# Minibinder mutants against a CobQ/CobB/MinD/ParA domain protein

The target is a bacterial CobQ/CobB/MinD/ParA nucleotide binding domain-containing protein.

Target sequence: MEAHMRIVITNTKGGVGKTTTALFLAEAIRRSARTVEVWDADPQGSAIAWSDYAEADGTPLSFPVIGIHPRKVTQPAAGERWIIVDTAPGDPTTINAAISRADLVIIPTGPGGADVDRAVETMNGMPADVPALLLLNSYSKSERESWETWRSIQSSGMAAFDTRVPRRAAIQRSYGKPIDELHGFDHLLDEIVAVRNHITQEV

Starting binder: SLNYALVFKRVDGKIKLYVKDVEDDEVPEEDKGESLIAQAINNLHKVLPDRPFAVLRAIIQLLARKGGGDPKRMKEVGEKILNR

Predicted starting complex, target first:
Amino acid sequence: MEAHMRIVITNTKGGVGKTTTALFLAEAIRRSARTVEVWDADPQGSAIAWSDYAEADGTPLSFPVIGIHPRKVTQPAAGERWIIVDTAPGDPTTINAAISRADLVIIPTGPGGADVDRAVETMNGMPADVPALLLLNSYSKSERESWETWRSIQSSGMAAFDTRVPRRAAIQRSYGKPIDELHGFDHLLDEIVAVRNHITQEV
Amino acid sequence: SLNYALVFKRVDGKIKLYVKDVEDDEVPEEDKGESLIAQAINNLHKVLPDRPFAVLRAIIQLLARKGGGDPKRMKEVGEKILNR
Repeated sequence: MEAHMRIVITNTKGGVGKTTTALFLAEAIRRSARTVEVWDADPQGSAIAWSDYAEADGTPLSFPVIGIHPRKVTQPAAGERWIIVDTAPGDPTTINAAISRADLVIIPTGPGGADVDRAVETMNGMPADVPALLLLNSYSKSERESWETWRSIQSSGMAAFDTRVPRRAAIQRSYGKPIDELHGFDHLLDEIVAVRNHITQEV
Repeated sequence: SLNYALVFKRVDGKIKLYVKDVEDDEVPEEDKGESLIAQAINNLHKVLPDRPFAVLRAIIQLLARKGGGDPKRMKEVGEKILNR
């Protein structure tokens, strides 16, 4: 019997791709024949808005997106399913509550040194018993900043996924629409499952 | 962050963790110029070459956090994680 996971997407900085990460990862999970839902715990409601837009257009997302009041972020799932929690930047009470029920924390970050420094600050605030890994977003092989940042992550040994999400117009244009191509989120899901199998299932 | 060098070796089918002072000459020279965390990950990779690096990084992260800077606890936590 496969264990489901609760995954919290967080960063103290806004605009780092948290909602995009949550929805693309949820689609990858759904395509892997797993039941998933997204909990939108951000008062700005970007994930809910995306889902509402797609539904209004007659092309709803393939998984539920549920608005969760910040005080309810610790509630149990309604059944056997993966939960992806999208959190608001700058709300440490809600973030800490969500993390208290998390099997894994994902910290999306842009490729700049300042973005990574902020993500490391977020990572350093995590509890000792939950893995917290950086996800390098908006990556471009042709840009020095991207591969220099990636090399810095490797040389420092920061906890990070090997998957680097590319900077692509197709991802930018996906807002309010169903997910088409996964752009590496299927590989990210493989890494998440590997982490679960080796770490988060330890008693 | 780590204050000690972490050395992993496979002994009798199990992974043993040795926690050493940074001044110890037993730290591999090829790891010089990298953080102690990166050195630990590379050393762990040598005994676990089939694991994704994300898993190795997560193992070292948890070991450093749960060990709390205590060599005995780091050894205990690390060997528990690695030999289940």

Every structure and change in binding described here is computed, not measured.

## 1. P52Y

The binder's loop residue Pro52 rests against target Ala194. What does tyrosine do here?

Result: The mutation is predicted to be strongly deleterious, with no reliable bound arrangement. A large ring may not fit, or the loop may need proline's rigidity. The starting binder remains the current lead.

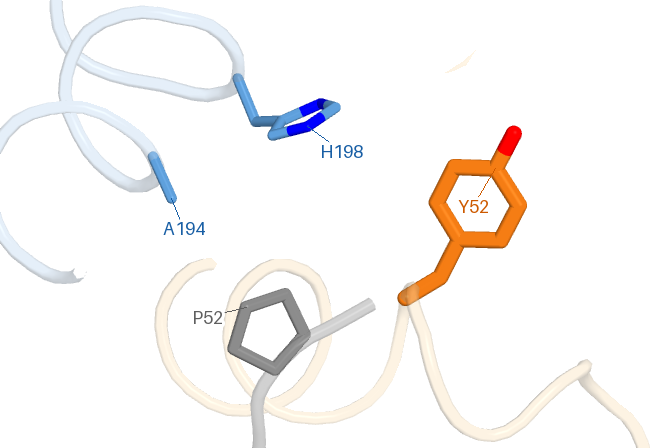
P52Y overlaid on the earlier pose, with the old side chain gray, the new one orange, and target Ala194 and His198 blue. Each close-up shows one of several predicted models, with close polar atoms joined by dashes; the text goes by what most predictions agree on, which may be fewer bonds.

## 2. R65M

Arg65, in binder helix 2, hydrogen-bonds to the target backbone at Met123, Pro127 and Val130 and touches Ala128. Can methionine stand in?

Result: By the model, this mutant is far less likely to bind, and its placement is uncertain. Methionine cannot donate hydrogen bonds to backbone carbonyls, which probably explains the loss.

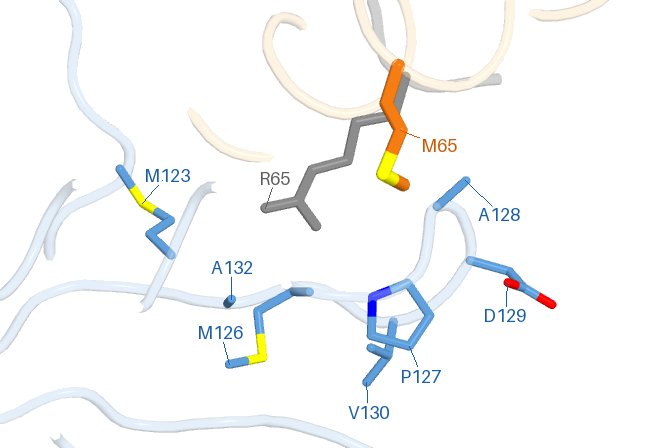
R65M superimposed on the earlier pose, near target Met123, Pro127, Ala128 and Val130.

## 3. A58T

Ala58, in binder helix 2, only grazes target Leu133 and Ile199. How does threonine fare?

Result: A strongly deleterious effect is predicted, and no dependable complex emerges. Threonine's branched, polar side chain may suit neither the helix nor these nonpolar neighbours.

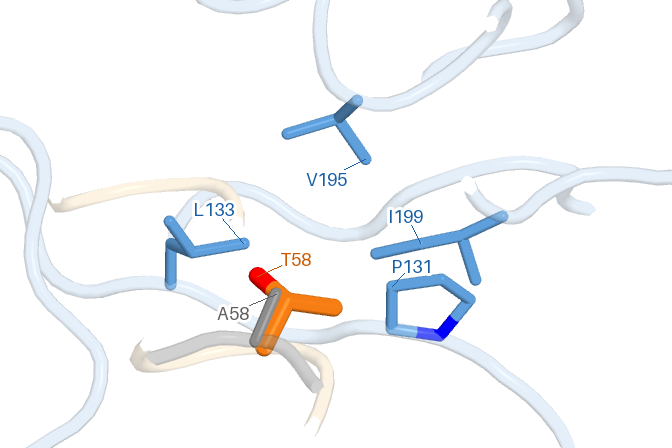
A58T among target Pro131, Leu133, Val195 and Ile199.

## 4. E34L

The binder's loop residue Glu34 scarcely reaches target Ser155. What if it becomes leucine?

Result: The mutation is predicted to be highly beneficial, and this mutant becomes the current lead. Leu34 settles against target Ser155. An uncharged side chain probably lies there more easily than a carboxylate, which is costly to strip of water.

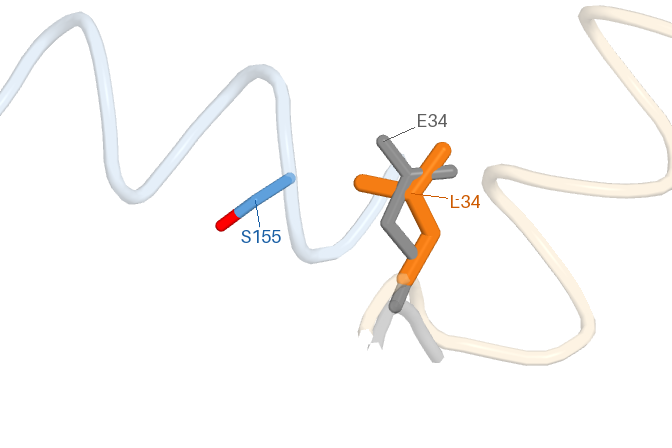
E34L beside target Ser155.

## 5. A58L

In the current lead, Ala58 lightly brushes target Pro131, Leu133 and Ile199. What does leucine change?

Result: The model finds this mutant less likely to bind. Leu58 meets target Pro131 and Val195, but amid other shifts, binder Arg51 loses target His198, and binder Ile59 trades target Ile199 for His198. The added bulk may displace the helix.

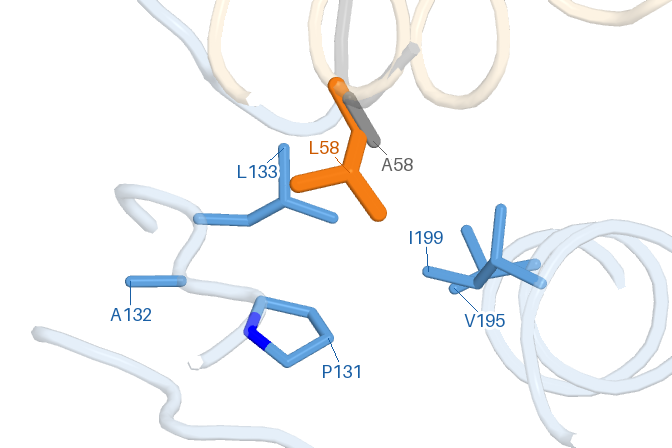
A58L with target Pro131, Leu133, Val195 and Ile199.

## 6. P52V

Can valine take over binder Pro52's contact with target Ala194?

Result: Binding is predicted to be much less likely, with no trustworthy placement. Valine is close to proline in size, so this result and tyrosine's together suggest that proline's backbone constraint matters.

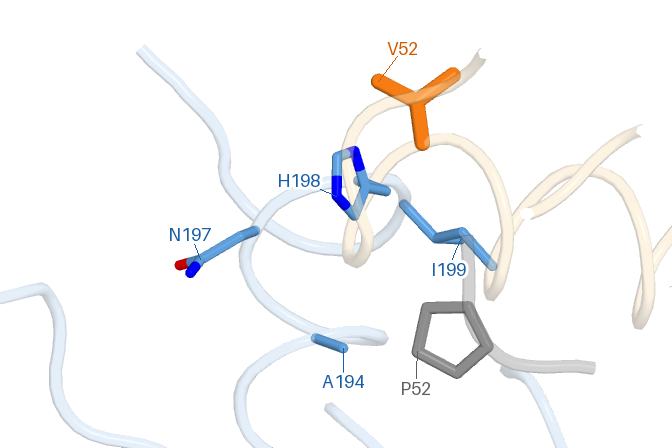
P52V overlaid on the earlier pose, near target Ala194 and His198.

## 7. R57L

Arg57, in binder helix 2, lies against target Ala159 and Ala160, hydrogen-bonds to the latter's backbone and forms a salt bridge with Asp162. What happens with leucine?

Result: The prediction is strongly deleterious, and the bound arrangement is unresolved. The likely cause is that leucine supplies neither the charge nor the hydrogen bond.

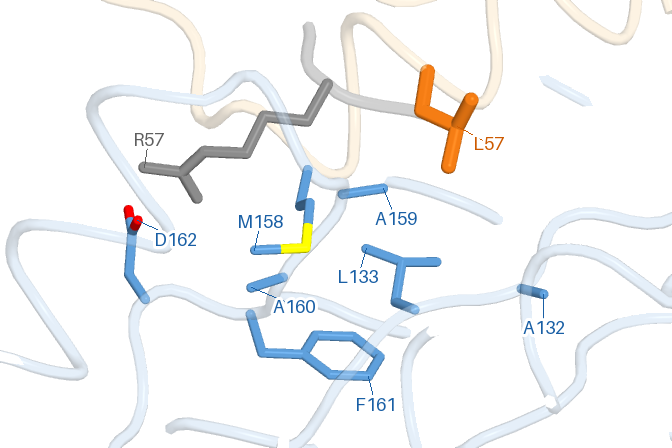
R57L facing target Ala159, Ala160 and Asp162.

## 8. P52L

How does leucine compare with binder Pro52 against target Ala194?

Result: The model rates this mutant far less likely to bind and cannot place it with confidence. Aromatic and aliphatic replacements fare alike, consistent with proline shaping the loop just before helix 2.

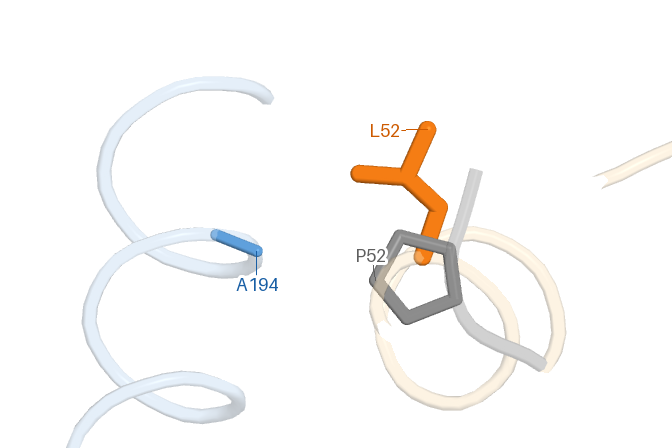
P52L next to target Ala194.

## 9. Q61Y

Gln61, in binder helix 2, hydrogen-bonds to the backbone of target Ala132 and touches Ala159. What follows from tyrosine?

Result: The mutation is predicted to be neutral and is not kept. Tyr61 lacks that hydrogen bond but lies against target Met123, Pro131, Ala132 and Ala159, while binder Arg65 switches a backbone bond from target Val130 to Met126. Broader packing may offset the lost polar contact.

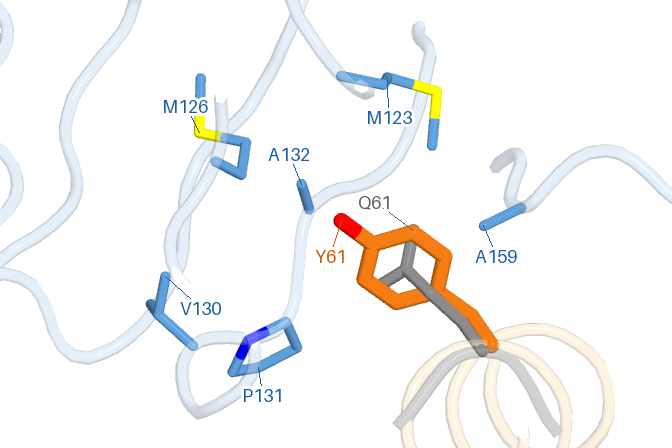
Q61Y among target Met123, Pro131, Ala132 and Ala159.

## 10. F53Y

Phe53, in binder helix 2, makes only glancing contact with target Asp162. Does adding a hydroxyl matter?

Result: Predicted binding is about the same, so the current lead stands. Tyr53 is just as marginal a contact, suggesting that the hydroxyl finds no useful partner.

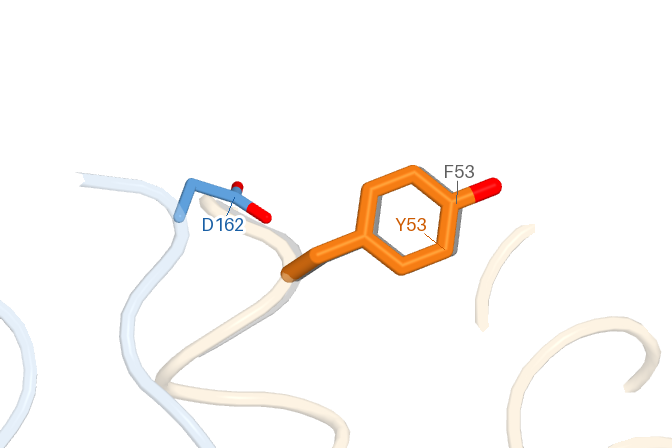
F53Y near target Asp162.

## 11. S35E

The binder's loop residue Ser35 nestles against target Ser156, hydrogen-bonds to its backbone and shares a backbone-to-backbone bond with Ser155. What does glutamate do?

Result: The mutation is predicted to be severely deleterious, leaving no well-defined complex. A longer, charged side chain probably cannot match serine's close approach to the target backbone.

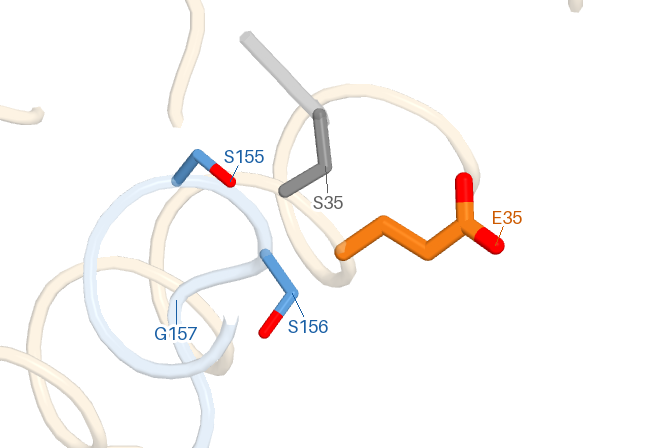
S35E superimposed on the earlier pose, with target Ser155, Ser156 and Gly157.

## 12. A38H

Ala38, in binder helix 1, sits against target Ser155. How does histidine behave there?

Result: This mutant is much less likely to bind, by the model. His38 hydrogen-bonds to the backbone of target Gln154 and Ser155, but Ser155 loses its contact with binder Leu34 and its backbone bond with binder Ser35. The ring seems to displace more valuable interactions than it adds.

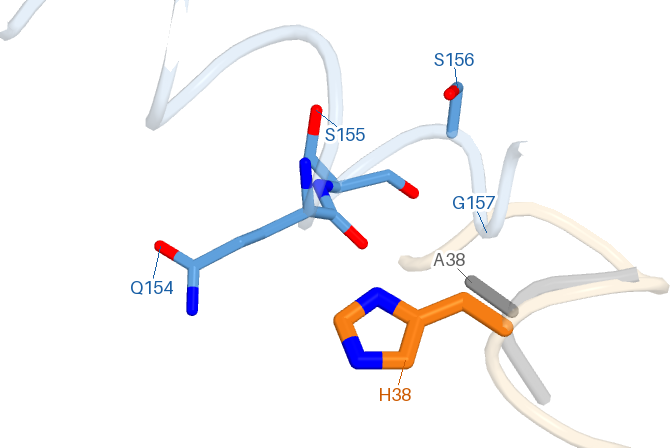
A38H beside target Gln154 and Ser155.

## 13. K66R

Lys66, in binder helix 2, contacts target Ala128 and Asp129. How does arginine compare?

Result: The predicted effect is neutral, and lysine stays. Arg66 touches only target Ala128, suggesting that the contact with Asp129 contributes little.

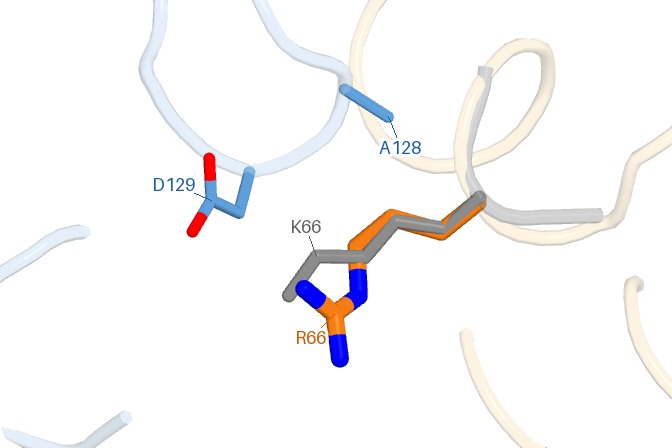
K66R with target Ala128 and Asp129.

## 14. A54W

Ala54, in binder helix 2, tucks against target Phe161 and Glu191. What if it becomes tryptophan?

Result: A strongly deleterious change is predicted, with no convincing bound structure. There is probably too little room for the bulky indole.

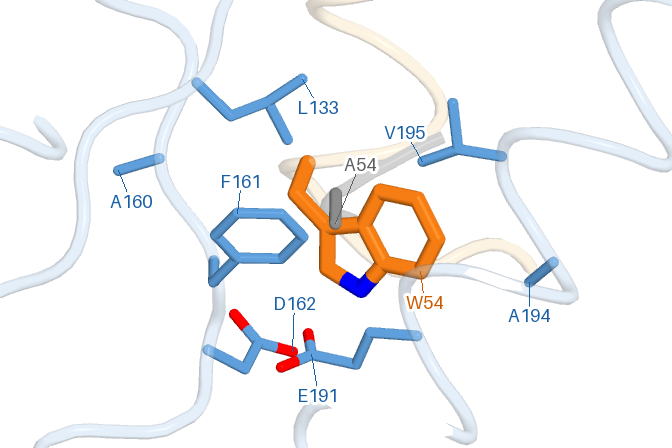
A54W among target Phe161, Glu191 and Val195.

## 15. I37P

Ile37, in binder helix 1, lies over target Gly157. What is the effect of proline?

Result: The mutation is predicted to be beneficial and joins E34L in the current lead. Pro37 keeps the same contact, and binder Ser35 gains a hydrogen bond to the backbone of target Ser155. Proline often suits the start of a helix and may steady the preceding loop.

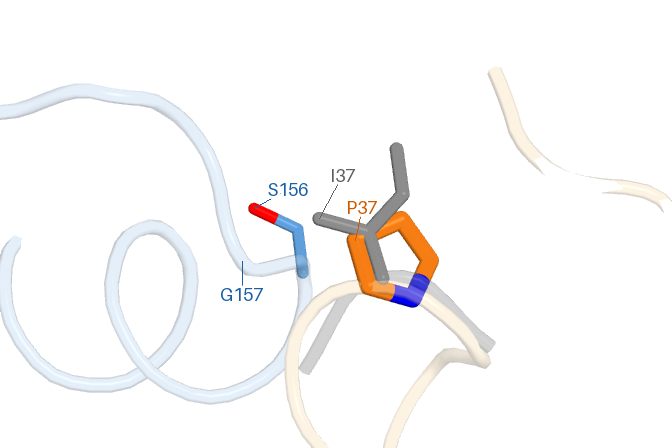
I37P beside target Ser156 and Gly157.

## 16. A54L

Binder Ala54 still contacts target Phe161 and Glu191. How does leucine fare?

Result: By the model, binding becomes far less likely. Leu54 also reaches target Val195, but binder Pro52 loses target Ala194, and binder Ser35 and Ala38 each lose an interaction with target Ser155. As with tryptophan, extra bulk may keep the binder from seating closely.

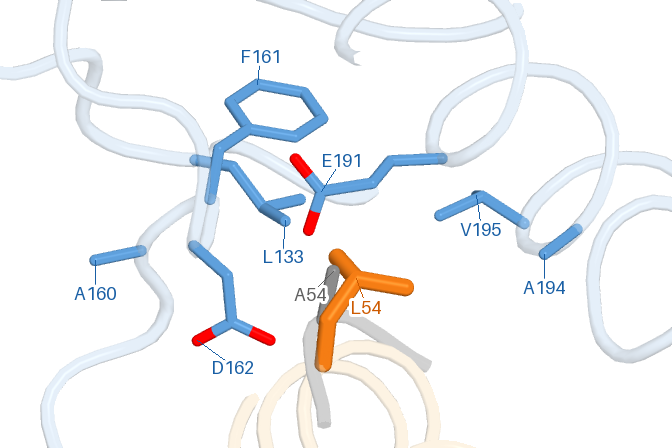
A54L facing target Phe161, Glu191, Ala194 and Val195.

## 17. R51V

The binder's loop residue Arg51 touches and hydrogen-bonds to target His198. Can valine serve instead?

Result: The mutation is predicted to be neutral and is not carried forward. Val51 still touches target His198, and binder Leu62 gains contact with target Ile199. The lost hydrogen bond appears dispensable, or the new packing compensates.

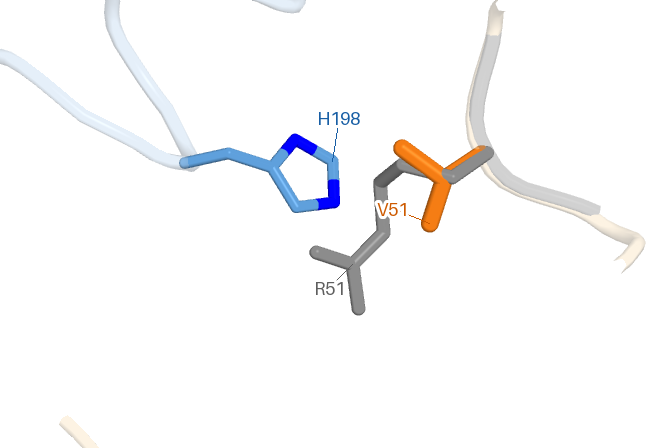
R51V next to target His198.

## Which design comes out best?

The best design carries E34L and I37P. The model places it confidently and finds it far more likely to bind than the start.

Final binder: SLNYALVFKRVDGKIKLYVKDVEDDEVPEEDKGLSLPAQAINNLHKVLPDRPFAVLRAIIQLLARKGGGDPKRMKEVGEKILNR

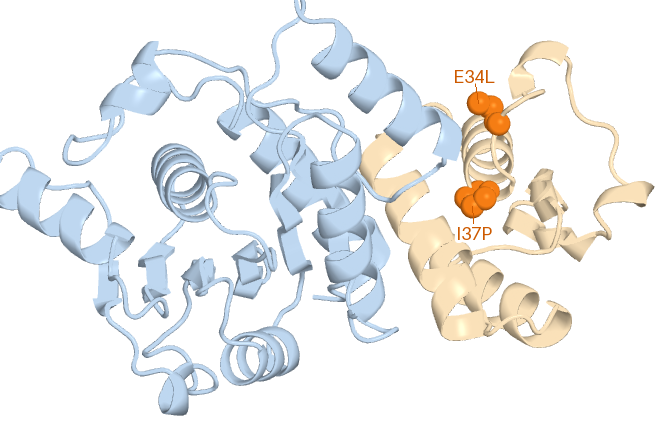
The final complex, with the target pale blue, the binder pale orange, and binder Leu34 and Pro37 as orange spheres.

## What does this target want from a binder?

The predictions favor hydrogen bonds to the target's exposed backbone. Binder Arg65 supplies them around target Pro127, and binder Arg57 at target Ala160, with a salt bridge to Asp162. The nonpolar replacement tried at each is strongly disfavored.

Along target Ser155 to Gly157, the predictions favor a close fit: leucine over glutamate at binder position 34, small residues at 35 and 38 (serine and alanine), and proline at 37. Facing the target helix around Ala194, they favor proline at binder position 52 and alanine at 54 and 58.

Binder positions 51, 53, 61 and 66 each tolerate the one alternative tried. What the predictions warn against is replacing Pro52 or enlarging the small interface residues, where added contacts can come at the expense of existing ones.